# An antibody Fv against a Bacteroides DUF3244 protein, side chain by side chain

## The sequences and the site

The target was a DUF3244 domain-containing protein from Bacteroides: MKTTFLLSLLFALFSLNICAEQMVFVKQINLKKSLKGKGQQQPGTRSLEPLDVFAYFNPDAAALSINLDCVYTDVTVSVKSILTGETIQSELYFTPTDIFVNMSGVENGKYLLEISFGETLLSGEFSIE

The starting binder was this antibody Fv: VH: QVQLQESGPGLVKPSETLSLTCTVSGFIVSERSWHWVRQAPGKGLEWLGVITYGGTTTYNTPFTSRLTISVDTSKNQFSLKLSSVTAADTAVYYCARQYQKALGHWGQGTLVTVSS VL: EIVLTQSPDFQSVTPKEKVTITCRASQSVLIYLHWYQQKPDQSPKLLIKHIKTLESGIPSRFSGSGSGTDFTLTINSLEAEDAATYYCQQSNSYPWTFGQGTKLEIK

Co-folded model of the target and the binder:
């Protein structure tokens, strides 16, 4: 009963188009930790340790958002095409708290987000559709 | 292993300054972002403000003229000062650690009563 | 300022039943919607962050859902220990804000 009513309410809001922003679907990027250089990130490896870094893709803004909970100097953020291996963009940030990466004009496809600082490499996949 | 502990006077006179300290173990205080939240008796949670690891502070709108949040790196503490208190400032005060834009670790809370 | 409105304010519930608590934001909060549990005389505890991510040690009977401005906390098969006040909270913009709270009691 309540689930059916809630779905009806959500449908009514969508049908009335009161606020298109309420339909924004953002997806958290699952970041996996590895060591730089010869370190290897294995698929399916889970870290039970909380990460100090959180990332997601906002398709409406066509942007990546990266939040850092701990101070890191010299943070490099790179985006690579999974299909071609091409680096789409790479930027260095000094002591960032929040990072926004503009993905406007980037073709639909699958991409690898890489975030590196010190000896640490974080990576995660996301899609632009 | 990670602990936050609030400390300070439990009773403060009206018009004086409420001063609280949060002692942190398990993290280096200058490397993280820290929040204060309060709860008046029988009421909900009210966010007071934050100090980020770069030293930048942001305060909730009603408190911008009365609230100061600061860090003491030598003692691994951060502090709250709230000036010109009234009975409306009577509450349990919590310190908390920011975690992925949420509040993941909380102190036990300390009741501060503002009374003559 | 983003106002979070929870519903209901209070609910008395029989053990084993499903409980649903809603949180409506006055503006989009994107992914930055979180849920806390506060038992009597205790500090709040983070249950769910980013709409649906369960914190370590939180029972799987808790779940979160929603998007944009409308969010739901669900407790499937309520236990006696779940009697508490539940708060939603947004961190999309300063000031960070909490919902007014929903108090659950056991019948």
């Amino acid at each position: 009963m309540k689930t059916t009513f809630l779905l009806s309410l959500l449908f009514a809001l969508f049908s009335l188009n009161i606020c298109a922003e309420q339909m924004v679907f953002v997806k958290q990027i699952n970041l996996k930790k590895s060591l730089k250089g010869k370190g290897q990130q294995q698929p399916g490896t889970r870290s039970l340790e909380p990460l100090d870094v959180f990332a997601y893709f906002n398709p409406d803004a066509a942007a990546l958002s990266i939040n850092l909970d701990c101070v890191y100097t010299d943070v490099t953020v790179s985006v690579k095409s999974i299909l071609t291996g091409e680096t789409i963009q790479s930027e260095l940030y000094f002591t960032p708290t929040d990072i926004f990466v503009n993905m406007s004009g980037v073709e639909n496809g699958k991409y690898l987000l890489e975030i590196s600082f010190g000896e640490t490499l974080l990576s995660g996949e996301f899609s632009i559709e | 292993q990670v602990q936050l502990q609030e400390s300070g006077p439990g009773l403060v006179k009206p018009s004086e300054t409420l001063s609280l300290t949060c002692t942190v173990s398990g993290f280096i205080v200058s490397e993280r972002s820290w929040h204060w939240v309060r709860q008046a008796p029988g009421k909900g949670l009210e966010w007071l403000g934050v100090i980020t690891y770069g030293g930048t502070t942001t305060y909730n709108t009603p408190f911008t003229s009365r609230l100061t949040i600061s860090v003491d790196t030598s003692k691994n503490q951060f502090s709250l000062k709230l000036s010109s208190v009234t009975a409306a400032d009577t509450a349990v005060y919590y310190c908390a650690r920011q975690y992925q834009k949420a509040l993941g670790h909380w102190g036990q809370g300390t009741l501060v009563t503002v009374s003559s | 300022e983003i106002v979070l409105t929870q519903s209901p304010d209070f609910q008395s519930v029989t053990p084993k039943e499903k409980v649903t608590i809603t949180c409506r934001a006055s503006q989009s909060v994107l992914i930055y919607l979180h849920w806390y549990q506060q038992k009597p005389d205790q500090s709040p505890k983070l249950l769910i962050k980013h709409i649906k991510t369960l914190e370590s040690g939180i029972p799987s009977r808790f779940s979160g859902s929603g998007s944009g401005t409308d969010f739901t906390l669900t407790i499937n098969s309520l236990e006696a220990e779940d009697a508490a006040t539940y708060y939603c909270q947004q961190s999309n913009s300063y000031p960070w804000t909490f919902g007014q709270g929903t108090k659950l009691e056991i019948k």

Every structure and binding effect I describe was computed, and none was measured. Numbering is sequential along each chain, and binder residues are marked VH or VL.

Picture the site in two parts. VH mostly met target loops, around Asp52, Asp69 to Val71, and Thr97. VL lay against the target's strand residues Phe54, Tyr56 and Asn67, and a loop bearing Val24 and Val26. Each design made one mutation in the best sequence so far, which I'll call the parent.

## The VH loops around target Asp69

Let's begin in CDR-H1. When VH E31Y was made, predicted binding went down sharply. VH Glu31 had rested on target Val71, with a hydrogen bond between their backbones. Tyrosine has the same backbone groups, so the side chain was presumably responsible, but no reliable pose emerged to show how.

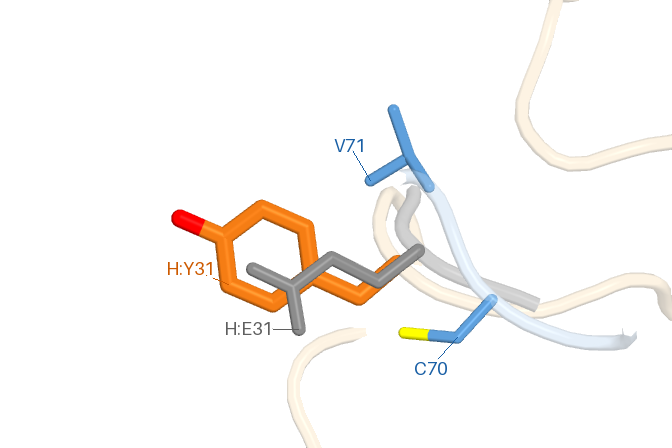
VH E31Y near target Cys70 and Val71, with the old side chain gray, the new one orange and target residues blue. These views use one predicted model apiece and draw its polar contacts as dashes; a bond that most other predictions lack is treated as absent in the text.

In the modelling, VH Q98N, in CDR-H3, appeared to boost binding. Glutamine had only grazed target Asp69, whereas asparagine hydrogen-bonded to it, perhaps because the shorter side chain placed its amide better. VL Ser67 also gained contact with target Phe25. This design became the parent.

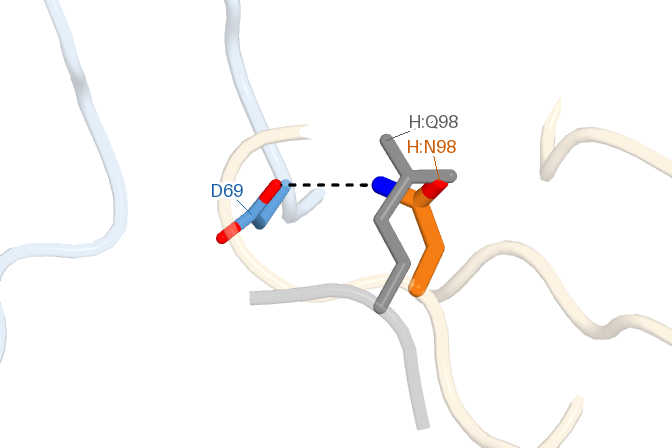
VH Q98N beside target Asp69.

The VH E31I design was set against that parent, and its predicted binding was far inferior. Again, the glutamate's hold on target Val71 gave way to a complex that could not be placed with confidence. Neither an aromatic nor a branched hydrophobic replacement suited this position.

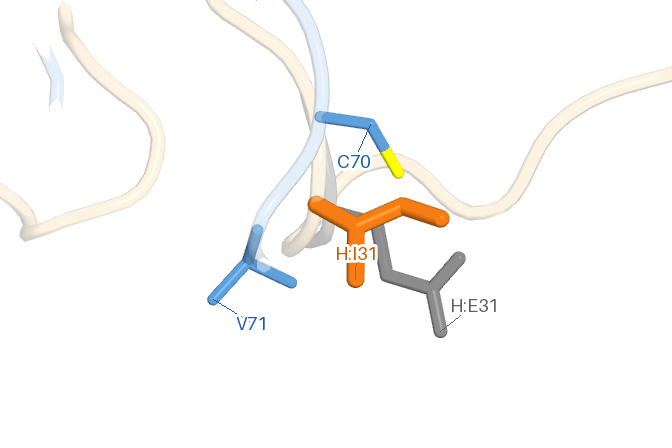
VH E31I laid onto the parent's pose, near target Cys70 and Val71.

For VH G54L, in CDR-H2, computed binding was higher. Glycine had made no lasting contact, while leucine settled against target Thr97, and neighbouring VH Tyr53 gained a hydrogen bond to the backbone of target Leu68. The added side chain probably covered surface that had gone unused. The mutation was carried forward.

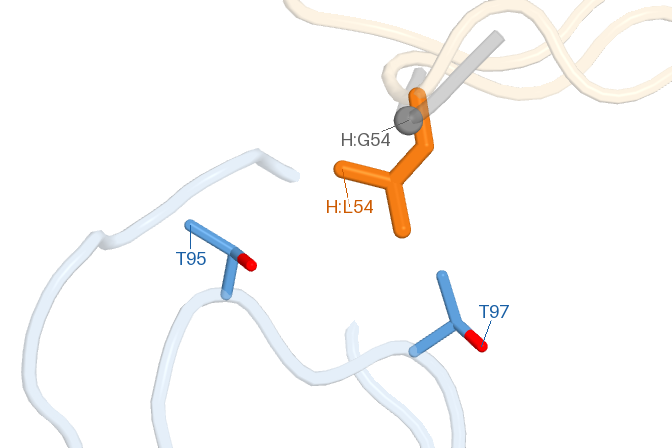
VH G54L with target Thr95 and Thr97.

## The VL loops around target Phe54 and Tyr56

Now cross to CDR-L1. When VL L30W was introduced, expected binding dropped steeply. Leucine had leaned on target Val24. Tryptophan instead reached target Tyr56, Asn58 and Ser65, hydrogen-bonding to Asn58. Other hydrogen bonds formed nearby, but VL Ile31 lost its packing against target Phe54, as did VL Tyr32 against target Tyr56. The large ring seems to have won its contacts at its neighbours' expense.

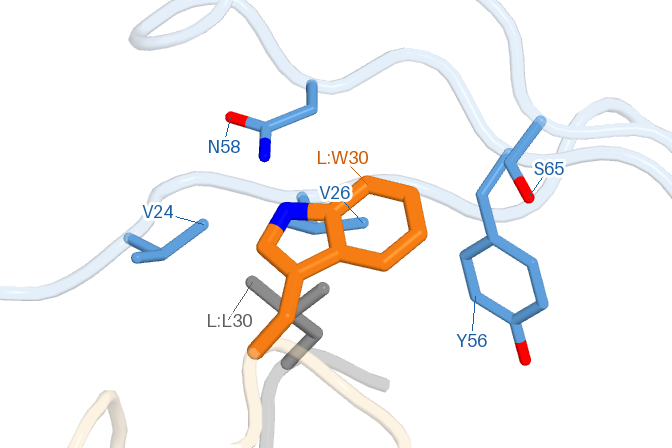
VL L30W among target Val24, Val26, Tyr56, Asn58 and Ser65.

According to the calculation, VL H50R, in CDR-L2, appeared to compromise binding. Histidine and arginine both lay against target Phe54, so the contacts didn't explain the loss. Possibly a compact ring suited that aromatic surface better than a long, charged chain.

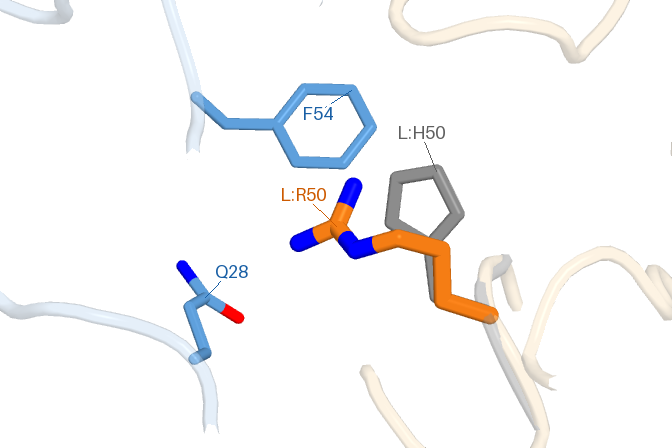
VL H50R near target Gln28 and Phe54, with the parent laid onto the new pose.

Compared with the parent, the VL H50I design was also inferior in predicted binding. Isoleucine touched target Tyr56 instead of Phe54, and the binder shifted. Despite some new contacts, VH Glu31, Asn98 and Gln100 lost their hydrogen bonds to target Val71, Asp69 and Leu51, respectively. Notice how one VL mutation reached across to VH.

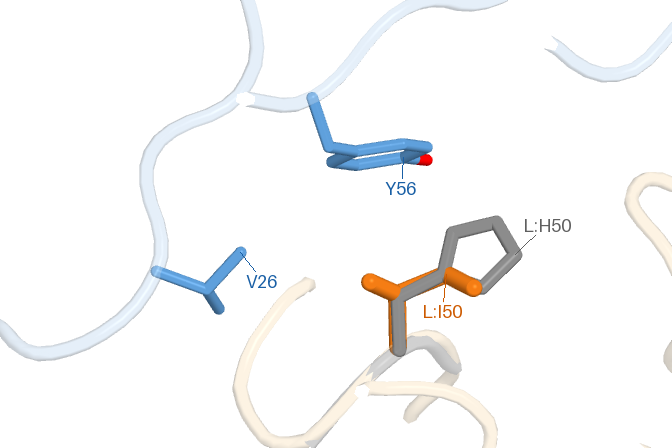
VL H50I near target Val26 and Tyr56, with the parent superimposed on the new pose.

For VL L54D, also in CDR-L2, modelled binding was about steady. Neither leucine nor aspartate kept a contact with the target, which probably explains why adding a charge mattered so little. The parent stayed.

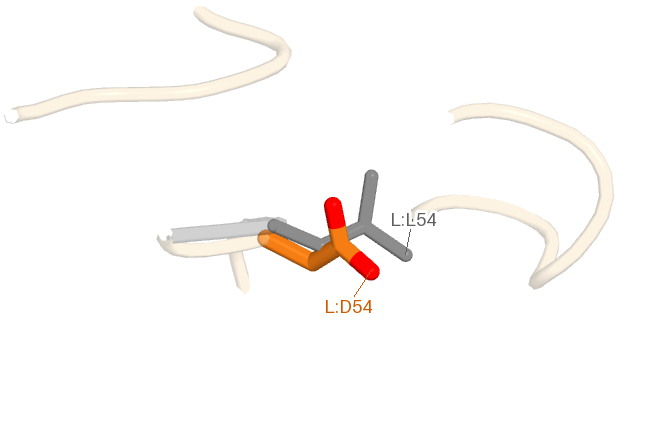
VL L54D, with no target residue close enough to draw.

When VL Y32V was made in CDR-L1, predicted binding stayed roughly put. Tyrosine had packed against target Tyr56 and hydrogen-bonded to Asn67, whereas valine met target Phe54. Meanwhile VL Leu30 moved from target Val24 to Val26, and VH Tyr53 gained packing against target Pro96. Gains may have balanced losses, and the tyrosine was retained.

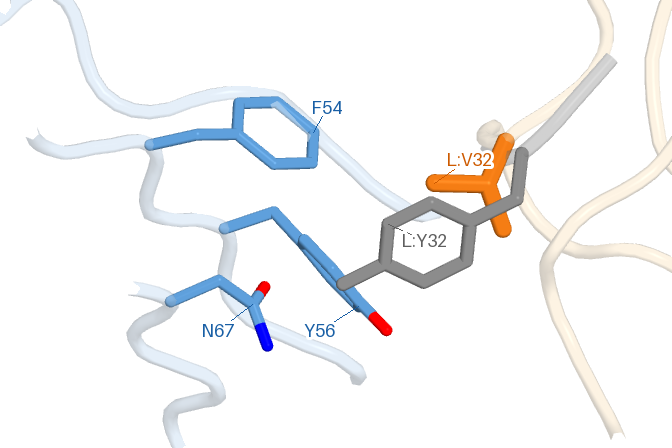
VL Y32V with target Phe54, Tyr56 and Asn67.

In the prediction, VL H50V appeared to weaken binding. Like isoleucine, valine left target Phe54 for Tyr56, and the pose moved. VH Gln100 traded its hydrogen bond to the backbone of target Leu51 for one to Tyr56, while VL Leu30 and Ile31 came off target Val24 and Phe54, respectively. Hydrophobicity alone apparently could not replace the histidine ring.

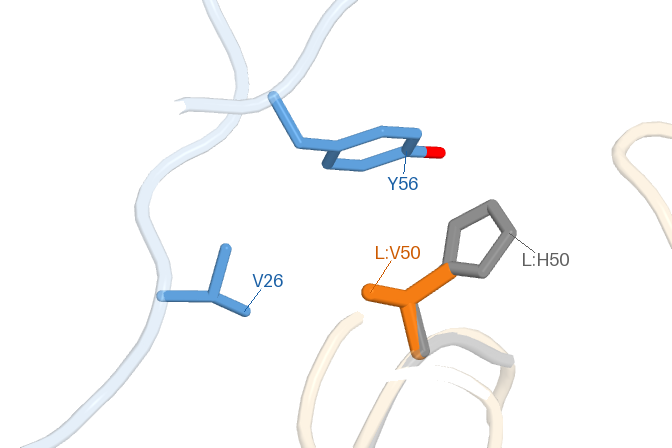
VL H50V near target Val26 and Tyr56, with the parent laid onto the new pose.

## Across the VH and VL contact surfaces

The VH R32K design, in CDR-H1, was set against the parent, and its computed binding was inferior. Lysine kept both the salt bridge to target Asp52 and the contact with Cys70. Elsewhere, VH Tyr53 gained packing against target Leu68, and VL Leu30 lost target Val24. That leaves no clear explanation, though arginine's broad, flat charged group may have fitted better.

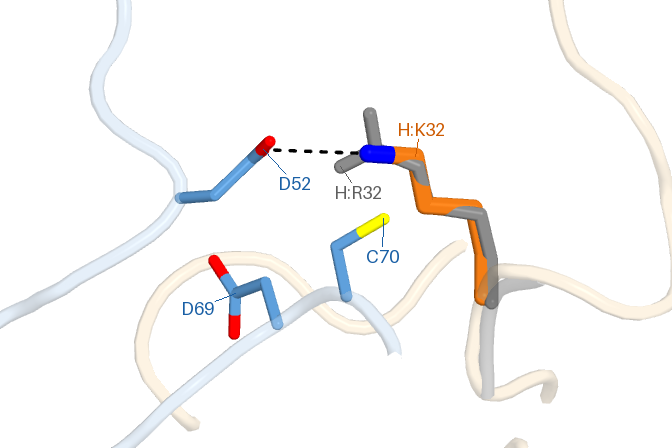
VH R32K with target Asp52, Asp69 and Cys70.

For VH N98S, predicted binding was much lower. Asparagine had hydrogen-bonded to target Asp69, and with serine there was no dependable pose to inspect. Recalling the glutamine, I'd infer a narrow preference for reach, with glutamine too long and serine too short or missing the amide.

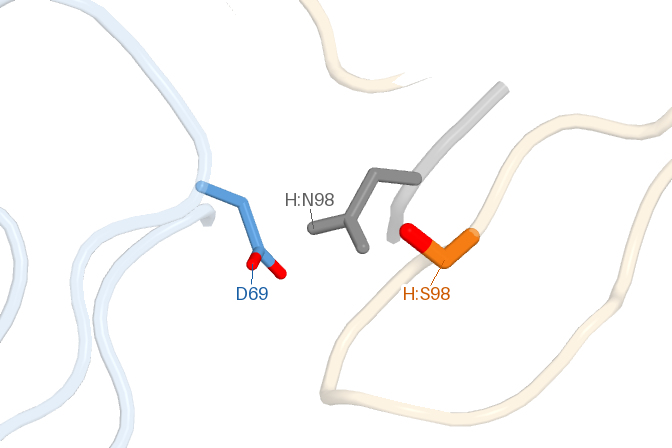
VH N98S beside target Asp69.

When VL L30R was made, expected binding fell a long way. Leucine had offered a nonpolar surface to target Val24, while the arginine design gave no trustworthy pose. Together with the tryptophan result, that suggested a need for a hydrophobic side chain of moderate size.

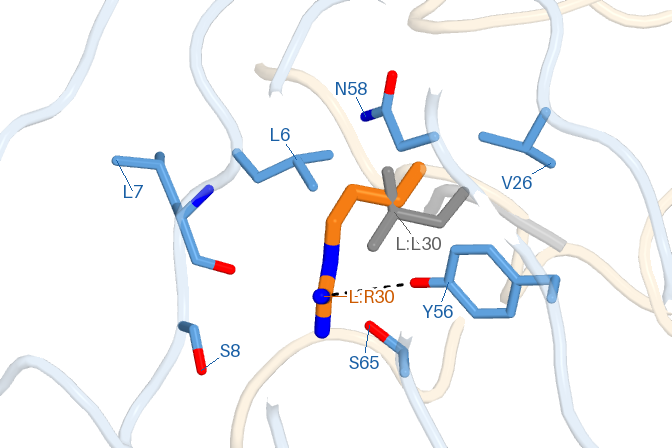
VL L30R with target residues including Val26, Tyr56, Asn58 and Ser65.

As modelled, VH S33M, in CDR-H1, appeared to strengthen binding. Serine had scarcely reached target Asp69, but methionine packed against it. Even a charged residue offers surface to lie against, and the longer, flexible side chain probably filled a gap there. This design became the parent.

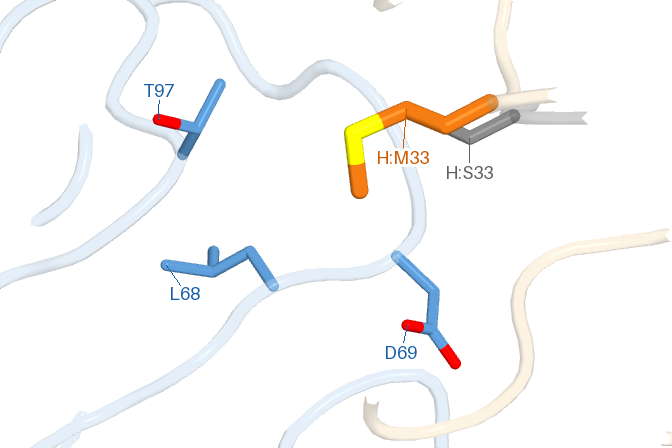
VH S33M with target Leu68, Asp69 and Thr97.

Set against the new parent, the VL S28V design, in CDR-L1, was about equal in predicted binding. Serine had brushed target Gln22 and Val24. Valine sat more firmly on Val24, but VL Ile31 lost touch with target Gln28, perhaps cancelling the gain. The mutation was not kept.

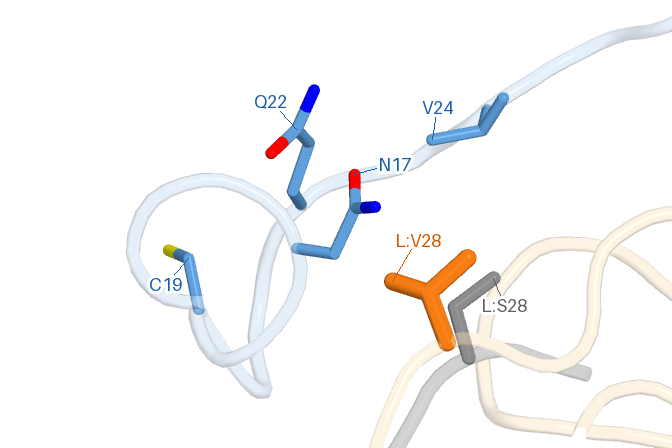
VL S28V with target Asn17, Cys19, Gln22 and Val24.

For VL H50D, computed binding was far lower. Aspartate left target Phe54 to touch and hydrogen-bond with Tyr56. VH Gln100 lost its bond to the backbone of target Leu51, and VH Lys101 lost its salt bridge to target Asp98. A carboxylate is costly to bury against aromatic rings, which may have compounded those losses.

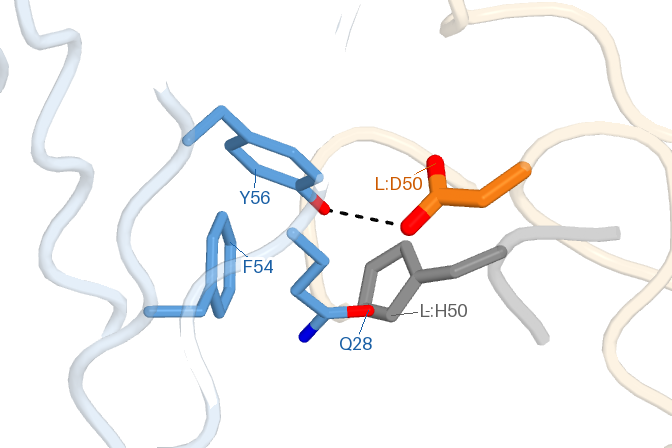
VL H50D with target Gln28, Phe54 and Tyr56.

## The whole interface

The best design carried VH S33M, G54L and Q98N, with VL unchanged, and was predicted to bind far better than the start.

Here is its sequence: VH: QVQLQESGPGLVKPSETLSLTCTVSGFIVSERMWHWVRQAPGKGLEWLGVITYLGTTTYNTPFTSRLTISVDTSKNQFSLKLSSVTAADTAVYYCARNYQKALGHWGQGTLVTVSS VL: EIVLTQSPDFQSVTPKEKVTITCRASQSVLIYLHWYQQKPDQSPKLLIKHIKTLESGIPSRFSGSGSGTDFTLTINSLEAEDAATYYCQQSNSYPWTFGQGTKLEIK

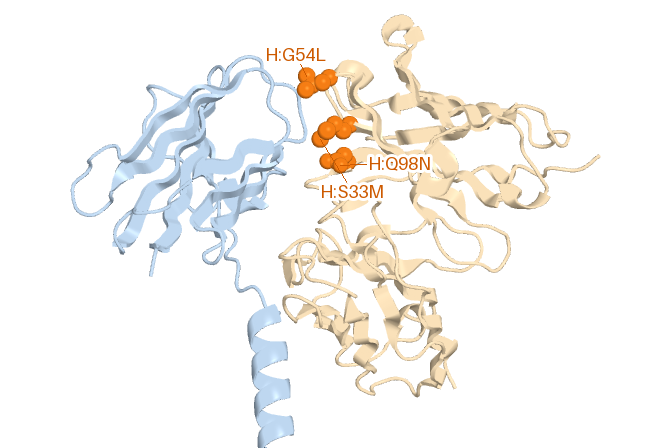
The final complex, with the target pale blue, the binder pale orange and the side chains that differ from the start as orange spheres.

So what did this target want? Around its Asp69 and Thr97, the predictions favored close fit: a short amide at VH 98, methionine at VH 33 and leucine at VH 54. They also favored VH Glu31 against target Val71 and VH Arg32 against target Asp52. VH Tyr53 spanned the target loops, VH Gln100 bonded to target backbone, VH Lys101 paired with target Asp98, and VL Ile31 covered the aromatic patch, although none of those positions was varied.

On the VL side, the predictions favored a medium-sized hydrophobe at position 30, facing target Val24 and Val26, and histidine at position 50, facing target Phe54. VL 28, 32 and 54 each tolerated the one replacement tried. The predictions argued against bulky hydrophobes at VH 31, lysine at VH 32, serine at VH 98, large or charged residues at VL 30, and charged or branched aliphatic residues at VL 50.